Single-domain antibody design against a Streptomyces peptidoglycan-binding protein

An arginine, with its long hydrocarbon stem and positively charged tip, stood at the end of one helix in the site examined here. The site also took in an adjoining loop and a second helix near the C terminus. The target was a peptidoglycan-binding protein from an unclassified Streptomyces, possibly a single domain of it, and the binder was a nanobody (VHH) of 124 residues. All structures and changes in binding came from a model's predictions for each variant; none was measured.

Target sequence: MLSVGSRGPDVVDLQQRLQGIGLYTGAADGYFDVSLQTALRRYQTARNIPQEDGAYGPLTRVVLTAETG

Starting nanobody sequence: QVQLQESGGGLVQAGGSLRLSCAASEHTSSISGNGWFRQAPGKEREFVAAIPRSNDGAYYADSVKGRFTISRDNAKRTQYLQMSSLKPEDTAVYYCAAFIFNKYGSFGGVEFYWGQGTQVTVSS

Backbone model:
Amino acid sequence: MLSVGSRGPDVVDLQQRLQGIGLYTGAADGYFDVSLQTALRRYQTARNIPQEDGAYGPLTRVVLTAETG
Amino acid sequence: QVQLQESGGGLVQAGGSLRLSCAASEHTSSISGNGWFRQAPGKEREFVAAIPRSNDGAYYADSVKGRFTISRDNAKRTQYLQMSSLKPEDTAVYYCAAFIFNKYGSFGGVEFYWGQGTQVTVSS
């Protein structure tokens, strides 16, 4: 599960996917900051994801991957 | 409307295996992915596993990774959870799920559909 403070290529992938749907406007720099958390929460709310609020876990990942494939 | 029915639950000794099945009542090409959740008595429902329709690989909770495998047979409208190396802490009601990406629903959201649940009891 990724959250604020996480780093690495999985964070880059998350940033790029959220950029692709227009919800994240920052750099895909591989650092999970508060701006990424805000974008992720907006996604989770918009898609009615029932868990992982503000964190990127397997449920949000499967939904986002299905959308952005 | 998708209706889901789980089967394959039961009582098993620790270290054993079970295979859960989840059949959908009708086919829908709009299913975006399938998953399993579980709920132990007095606890919140927790994520176990999911697989997207695009076959981009399966996703697992850390507590089951390496022991459980999710798969799907779209022709039979059935998904499976193969459980191995079972532990008493895996005891729960297991719910299968489908999610549907609804482009024109409320705010273009994802809708989750749930089964009725099947009991898995792992004895020590």

Residues were numbered sequentially along each chain, not by an antibody convention. Each candidate was made from, and compared with, the best design so far, called the reference. The starting nanobody, which the model could not place on the target with confidence, was the first reference.

1. According to the model, phenylalanine in place of Ser32, in CDR1, probably raised affinity for the target. The serine design had no dependable position, whereas the new ring rested against Val63 and Ala66 on the target's C-terminal helix. These nonpolar side chains offer nothing to a hydroxyl, and covering them with an aromatic ring plausibly gave the binder an anchor. The candidate became the reference.

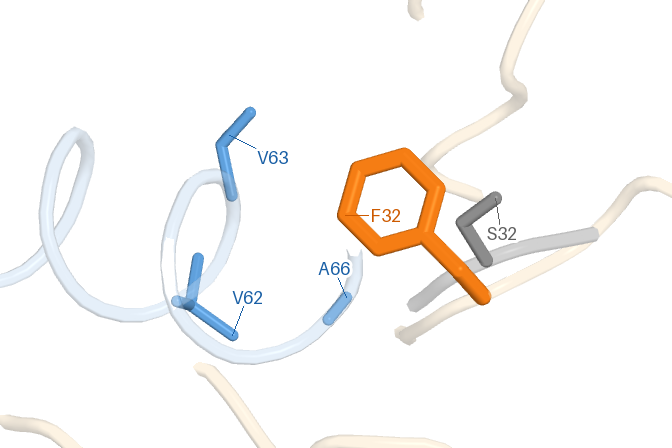
Phenylalanine in place of Ser32 near the target's Val62, Val63 and Ala66, with the old side chain gray, the new one orange and target residues blue. Dashes in these pictures mark polar contacts in a single prediction; the text goes by what most predictions agree on, which may be fewer bonds.

2. Carrying leucine in place of Gly108, in CDR3, the binder was predicted to bind better than the reference. Glycine had only grazed the target's Ala46 and Arg47, but leucine lay against its Arg47 and Glu67. Although both are charged, their side chains have methylene stems that can pack with a nonpolar neighbor, which may explain the gain. This substitution was carried forward.

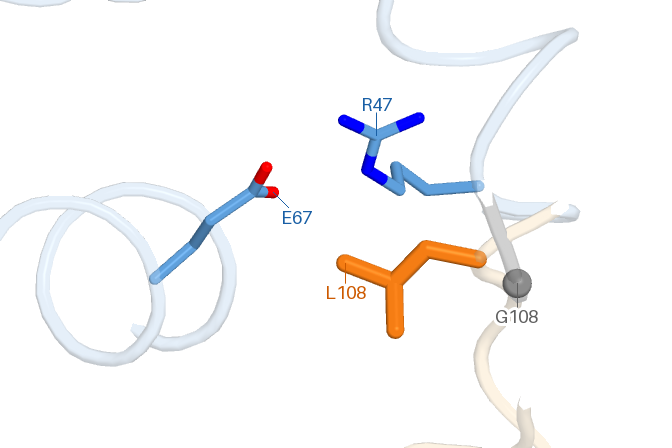
Leucine in place of Gly108, shown with the target's Arg47 and Glu67.

3. The variant with arginine in place of Phe32 was built from the reference and was computed to be the weaker binder. Phenylalanine had covered the target's Val63 and Ala66, while arginine found no lasting contact. A new backbone hydrogen bond from the binder's Val110 to the target's Asn48 did not make up the difference. A charged group is costly to withdraw from water and probably suited this nonpolar patch poorly, so Phe32 stayed.

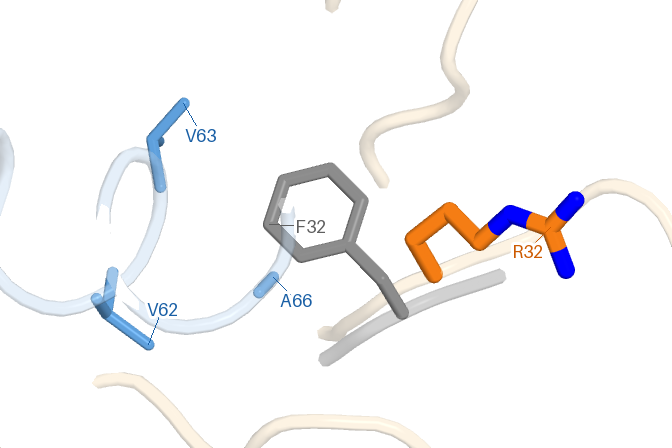
Arginine in place of Phe32, shown with the target's Val62, Val63 and Ala66.

4. The binder was altered in CDR3 by valine in place of Phe101 and isoleucine in place of Leu108, and its predicted grip was greatly loosened. In the reference, Phe101 had packed against the target's Ala66 and Glu67, and Leu108 against its Arg47 and Glu67. The candidate could no longer be placed reliably and was discarded. Both replacements were nonpolar, but valine is much shorter than phenylalanine, and isoleucine branches nearer the backbone than leucine. Either change of shape could have spoiled the fit.

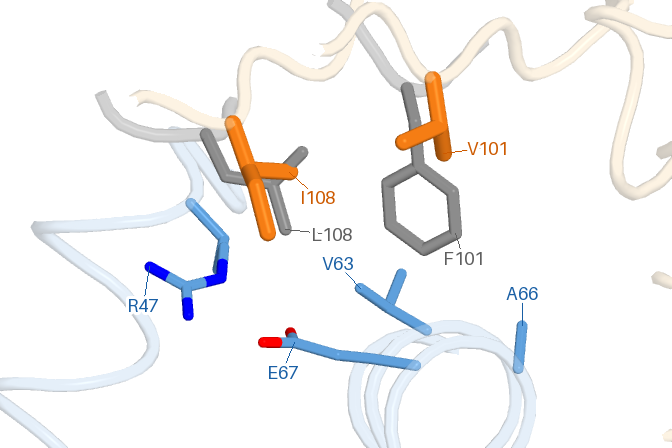
Valine in place of Phe101 and isoleucine in place of Leu108, laid onto the earlier pose beside the target's Arg47, Val63, Ala66 and Glu67.

5. By the model's estimate, isoleucine in place of Phe32, together with arginine in place of Pro52 in CDR2, probably lowered affinity sharply. Phe32 had lain on the target's Val63 and Ala66, and Pro52 had just brushed its Val62. With both replaced, no convincing binding mode emerged. Isoleucine lacks the broad face of a ring, and arginine brought bulk and charge beside a valine, but their effects could not be separated. The reference was unchanged.

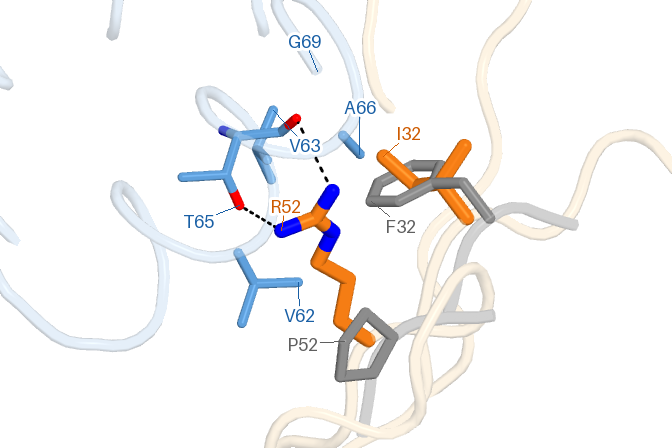
Isoleucine in place of Phe32 and arginine in place of Pro52, shown with the target's Val62, Val63, Thr65 and Ala66.

6. With leucine in place of Phe101 and glutamine in place of Gly109, both in CDR3, the binder was expected to bind worse than the reference. Its position became uncertain, leaving no sign that leucine could stand in for the ring on the target's Ala66 and Glu67. Gly109 had lightly touched the target's Ala46, Arg47 and Asn48, where glutamine may have been too long. Neither substitution could be blamed alone, and neither was kept.

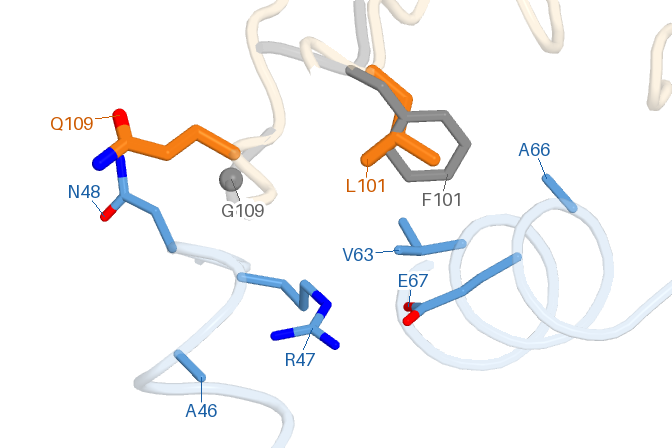
Leucine in place of Phe101 and glutamine in place of Gly109, shown with the target's Ala46, Arg47, Asn48, Ala66 and Glu67.

7. A variant with tryptophan in place of Pro52 was derived from the reference and proved much the weaker binder in the prediction. Proline's slight contact with the target's Val62 gave way to a complex with no settled arrangement. The wide, rigid indole may have found no room against the helix, or it may have distorted CDR2. The candidate was set aside.

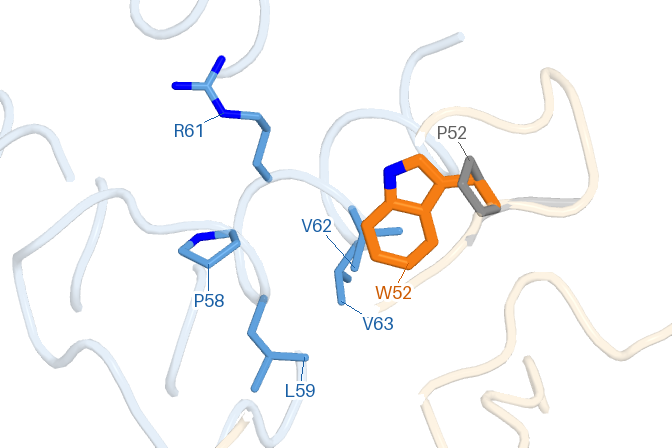
Tryptophan in place of Pro52, laid onto the earlier pose beside the target's Pro58, Leu59, Arg61, Val62 and Val63.

8. The binder received phenylalanine in place of Tyr59 in CDR2, along with tyrosine in place of Phe107 and glutamine in place of Leu108 in CDR3, and its modelled hold was loosened. Phe59 still packed against the target's Pro58, Arg61 and Val62. Tyr107, however, lost the faint contact with the target's Ala46 and Asn48, and Gln108 merely skimmed its Arg47 and Asn48, where leucine had sat against Arg47 and Glu67. Elsewhere, the binder's Phe32 gained the target's Val62, and its Phe101 shifted from the target's Ala66 to Val63. The binder's Phe47 and Ala50 parted from the target's Leu59 and Val62, respectively. Poorer packing at position 108 was a plausible, unproven cause, and the reference stood.

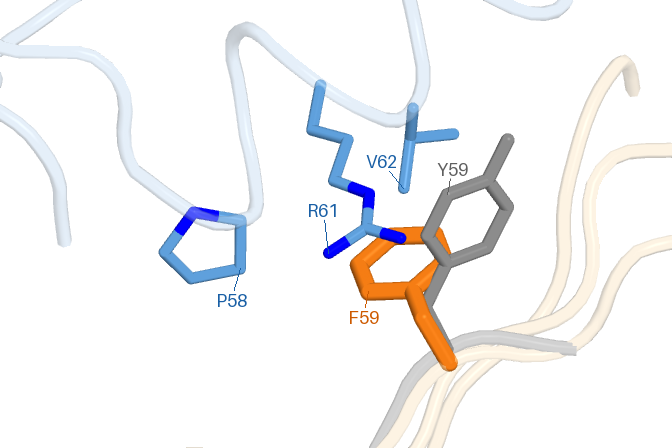
Phenylalanine in place of Tyr59, with the old binder laid onto the new pose beside the target's Pro58, Arg61 and Val62.

9. The model indicated that aspartate in place of Tyr59, combined with isoleucine in place of Leu108, probably reduced affinity greatly. No trustworthy complex was found. Aspartate might in principle have paired with the target's Arg61, but it could hardly replace a ring spread over that residue, Pro58 and Val62. Isoleucine may also have disturbed the packing on the target's Arg47 and Glu67. Both substitutions were dropped.

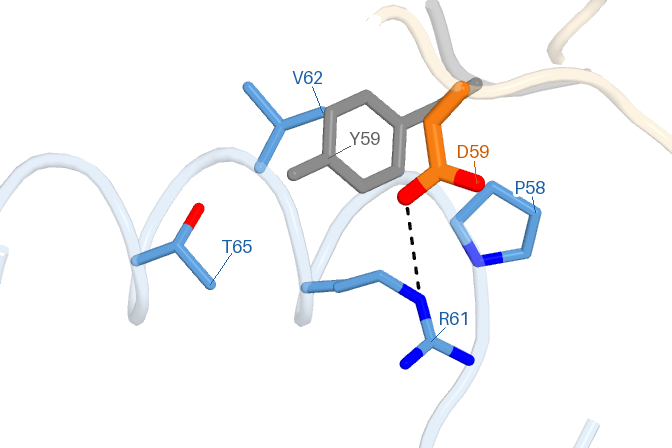
Aspartate in place of Tyr59, shown with the target's Pro58, Arg61, Val62 and Thr65.

10. Bearing only phenylalanine in place of Tyr59, the binder was predicted to bind far worse than the reference. The ring that had met the target's Pro58, Arg61 and Val62 was preserved, yet the model could not position the binder with confidence. The result suggested a role for the hydroxyl, perhaps toward the target's nearby Thr65. That inference was tentative, because the same substitution had kept its packing in candidate 8, a difference the contacts did not explain. Tyr59 was retained.

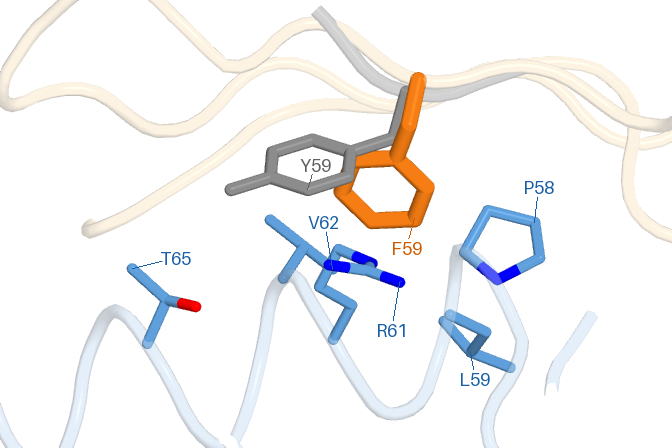
Phenylalanine in place of Tyr59, laid onto the earlier pose beside the target's Pro58, Leu59, Arg61, Val62 and Thr65.

11. The variant with serine in place of Phe112, in CDR3, was made from the reference and was by far the weaker binder as modelled. Phenylalanine had reached both Pro50 in the target's loop and Leu59 in its helix, whereas the serine variant had no reliable placement. So small a side chain probably could not fill the space a ring had occupied. The substitution was not adopted.

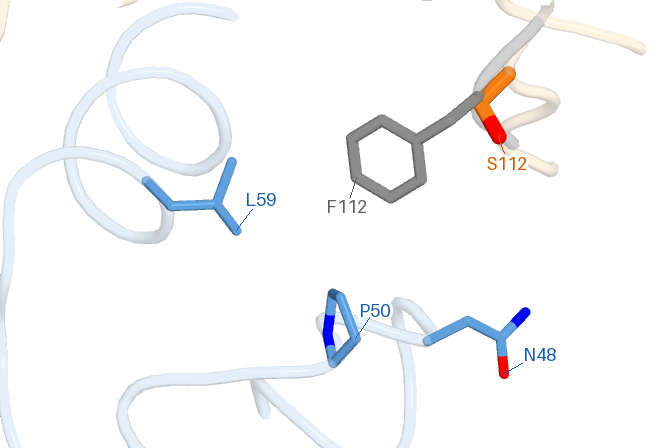
Serine in place of Phe112, laid onto the earlier pose beside the target's Asn48, Pro50 and Leu59.

12. The binder was given asparagine in place of Tyr59 and aspartates in place of Gly109 and Val110, and its computed grip was severely weakened. In the reference, Tyr59 had covered the target's Pro58, Arg61 and Val62, and Gly109 had grazed its Ala46, Arg47 and Asn48. Val110, in CDR3, had packed on the target's Arg47 and shared a main-chain hydrogen bond with it. The candidate settled nowhere with confidence and was rejected. Negative charge near an arginine apparently did not repay the loss of fitted nonpolar surface, though no single cause was isolated.

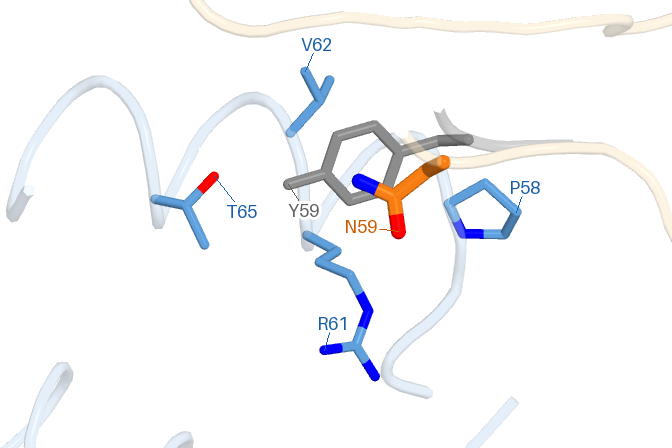
Asparagine in place of Tyr59, shown with the target's Pro58, Arg61, Val62 and Thr65.

13. In the model, lysine in place of Pro52, paired with tyrosine in place of Phe112, probably increased affinity greatly. Where proline had scarcely reached the target's Val62, lysine lay along Val62 and Ala66 and formed a hydrogen bond to Thr65. Its slender chain may have fitted where tryptophan, and possibly the broader tip of arginine, could not. Tyr112 exchanged the old packing on the target's Pro50 and Leu59 for packing on Asn48 and a hydrogen bond to that residue's backbone. Each substitution thus combined packing with a polar link, and the credit could not be divided. The candidate became the reference.

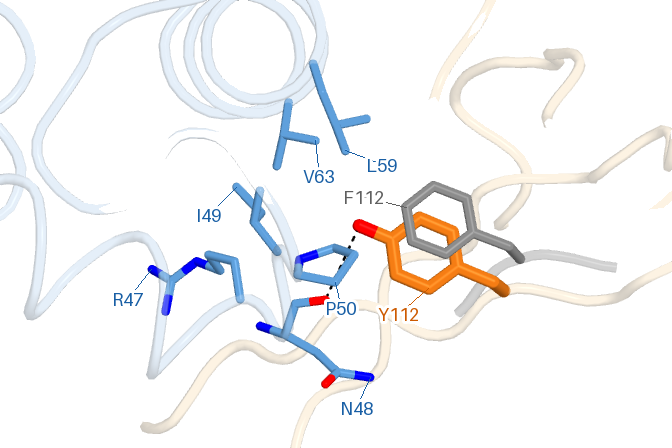
Tyrosine in place of Phe112, shown with the target's Arg47, Asn48, Ile49, Pro50, Leu59 and Val63.

14. Carrying methionine in place of Asn34 in CDR1 and serine in place of Gly109, the binder was expected to bind better than the reference. Position 34 made no consistent contact with the target before or after. Glycine had only brushed the target's Ala46, whereas serine formed a hydrogen bond to its backbone. Carbonyls near the end of a helix often lack partners, and a small hydroxyl can supply one. That bond was the visible gain, although methionine could have helped indirectly. Both were carried forward.

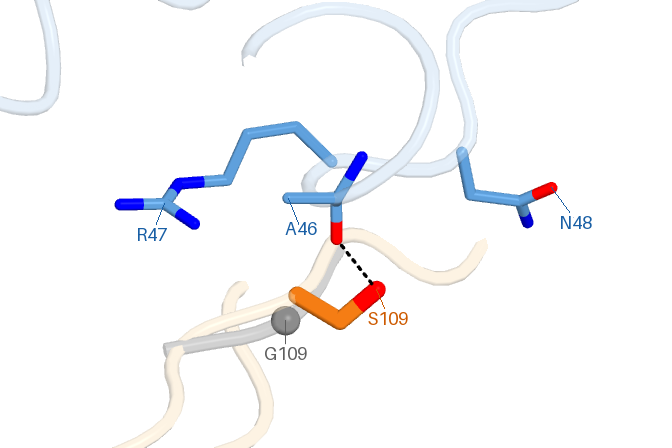
Serine in place of Gly109, shown with the target's Ala46, Arg47 and Asn48.

15. A variant with alanine in place of Gly33 in CDR1, serine in place of Gly57 in CDR2 and leucine in place of Phe99 in CDR3 was predicted to be a stronger binder than its parent. Ala33 made a slight new contact with the target's Val62, and position 57 remained out of steady contact. Leu99 only grazed the target's Leu59, where phenylalanine had packed on Leu59 and Val62. These changes alone did not explain the gain. However, the binder's Val110 recovered its main-chain hydrogen bond with the target's Arg47, which had lapsed, and gained packing on Val63, suggesting that CDR3 had settled more closely. All three substitutions entered the reference.

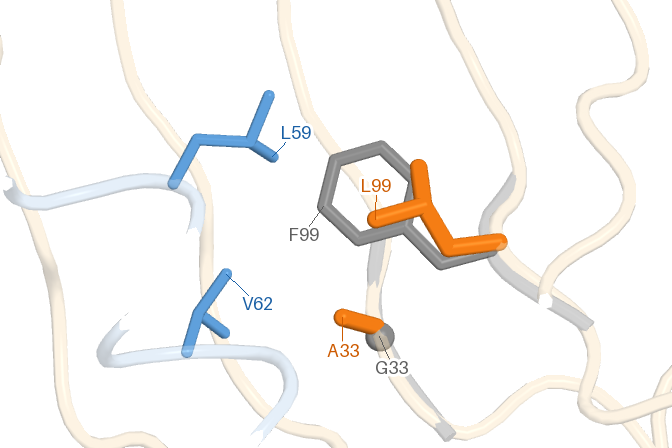
Leucine in place of Phe99 and alanine in place of Gly33, shown with the target's Leu59 and Val62.

16. The binder was modified by tyrosine in place of Phe32, and its predicted hold was much loosened. The ring still lay on the target's Val63 and Ala66, so the losses appeared elsewhere. The binder's Lys52 left the target's Ala66, and its Ser109 and Val110 lost their hydrogen bonds to the backbone of the target's Ala46 and Arg47. A new backbone hydrogen bond from the binder's Arg45 to the target's Gln51 did not compensate. Accommodating the added hydroxyl may have shifted the whole binder, and the substitution was not kept.

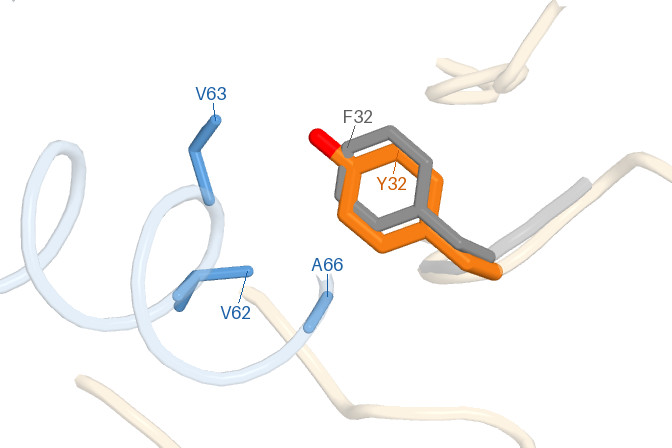
Tyrosine in place of Phe32, shown with the target's Val62, Val63 and Ala66.

The best design overall was candidate 15, which had a confidently modelled interface and was predicted to bind far better than the starting nanobody. It had acquired Phe32, Ala33, Met34, Lys52, Ser57, Leu99, Leu108, Ser109 and Tyr112.

Final nanobody sequence: QVQLQESGGGLVQAGGSLRLSCAASEHTSSIFAMGWFRQAPGKEREFVAAIKRSNDSAYYADSVKGRFTISRDNAKRTQYLQMSSLKPEDTAVYYCAALIFNKYGSFLSVEYYWGQGTQVTVSS

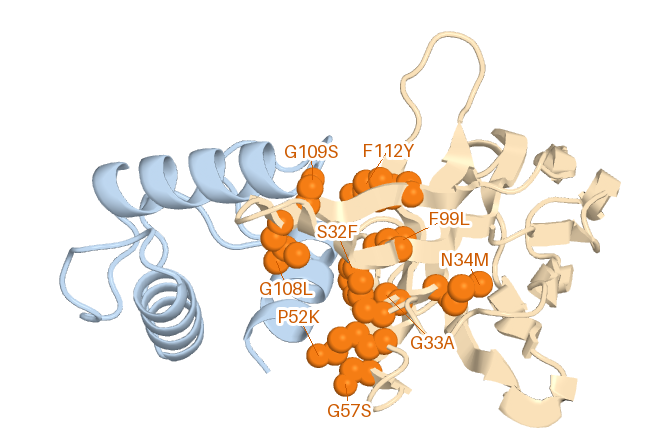
The whole final complex, with the target pale blue, the binder pale orange and the side chains that differ from the start as orange spheres.

Along the target's C-terminal helix, the predictions favored broad, closely fitted packing. The binder's Phe32 covered the target's Val63 and Ala66, and its Phe101 met those residues and Glu67. The binder's Tyr59 and Lys52 both packed on the target's Val62 and formed hydrogen bonds to Thr65. The binder's Ala50 also met that valine, while its framework residues Phe37 and Phe47 enclosed the target's Leu59.

Around the target's Arg47, the predictions favored nonpolar side chains supported by backbone hydrogen bonds. The binder's Leu108 and Val110 supplied both. A small hydroxyl at binder position 109 engaged the backbone of the target's Ala46, and a tyrosine at 112 engaged that of Asn48.

The clearest things to avoid, on the model's evidence, were arginine or tyrosine at binder position 32, tryptophan at 52, serine at 112 and, less certainly, phenylalanine at 59. Smaller residues at 101, isoleucine or glutamine at 108, and acidic residues at 59, 109 or 110 were disfavored only in combinations. Overall, the predictions favored keeping the fitted rings and adding polar groups only where the target offered a hydrogen-bond partner.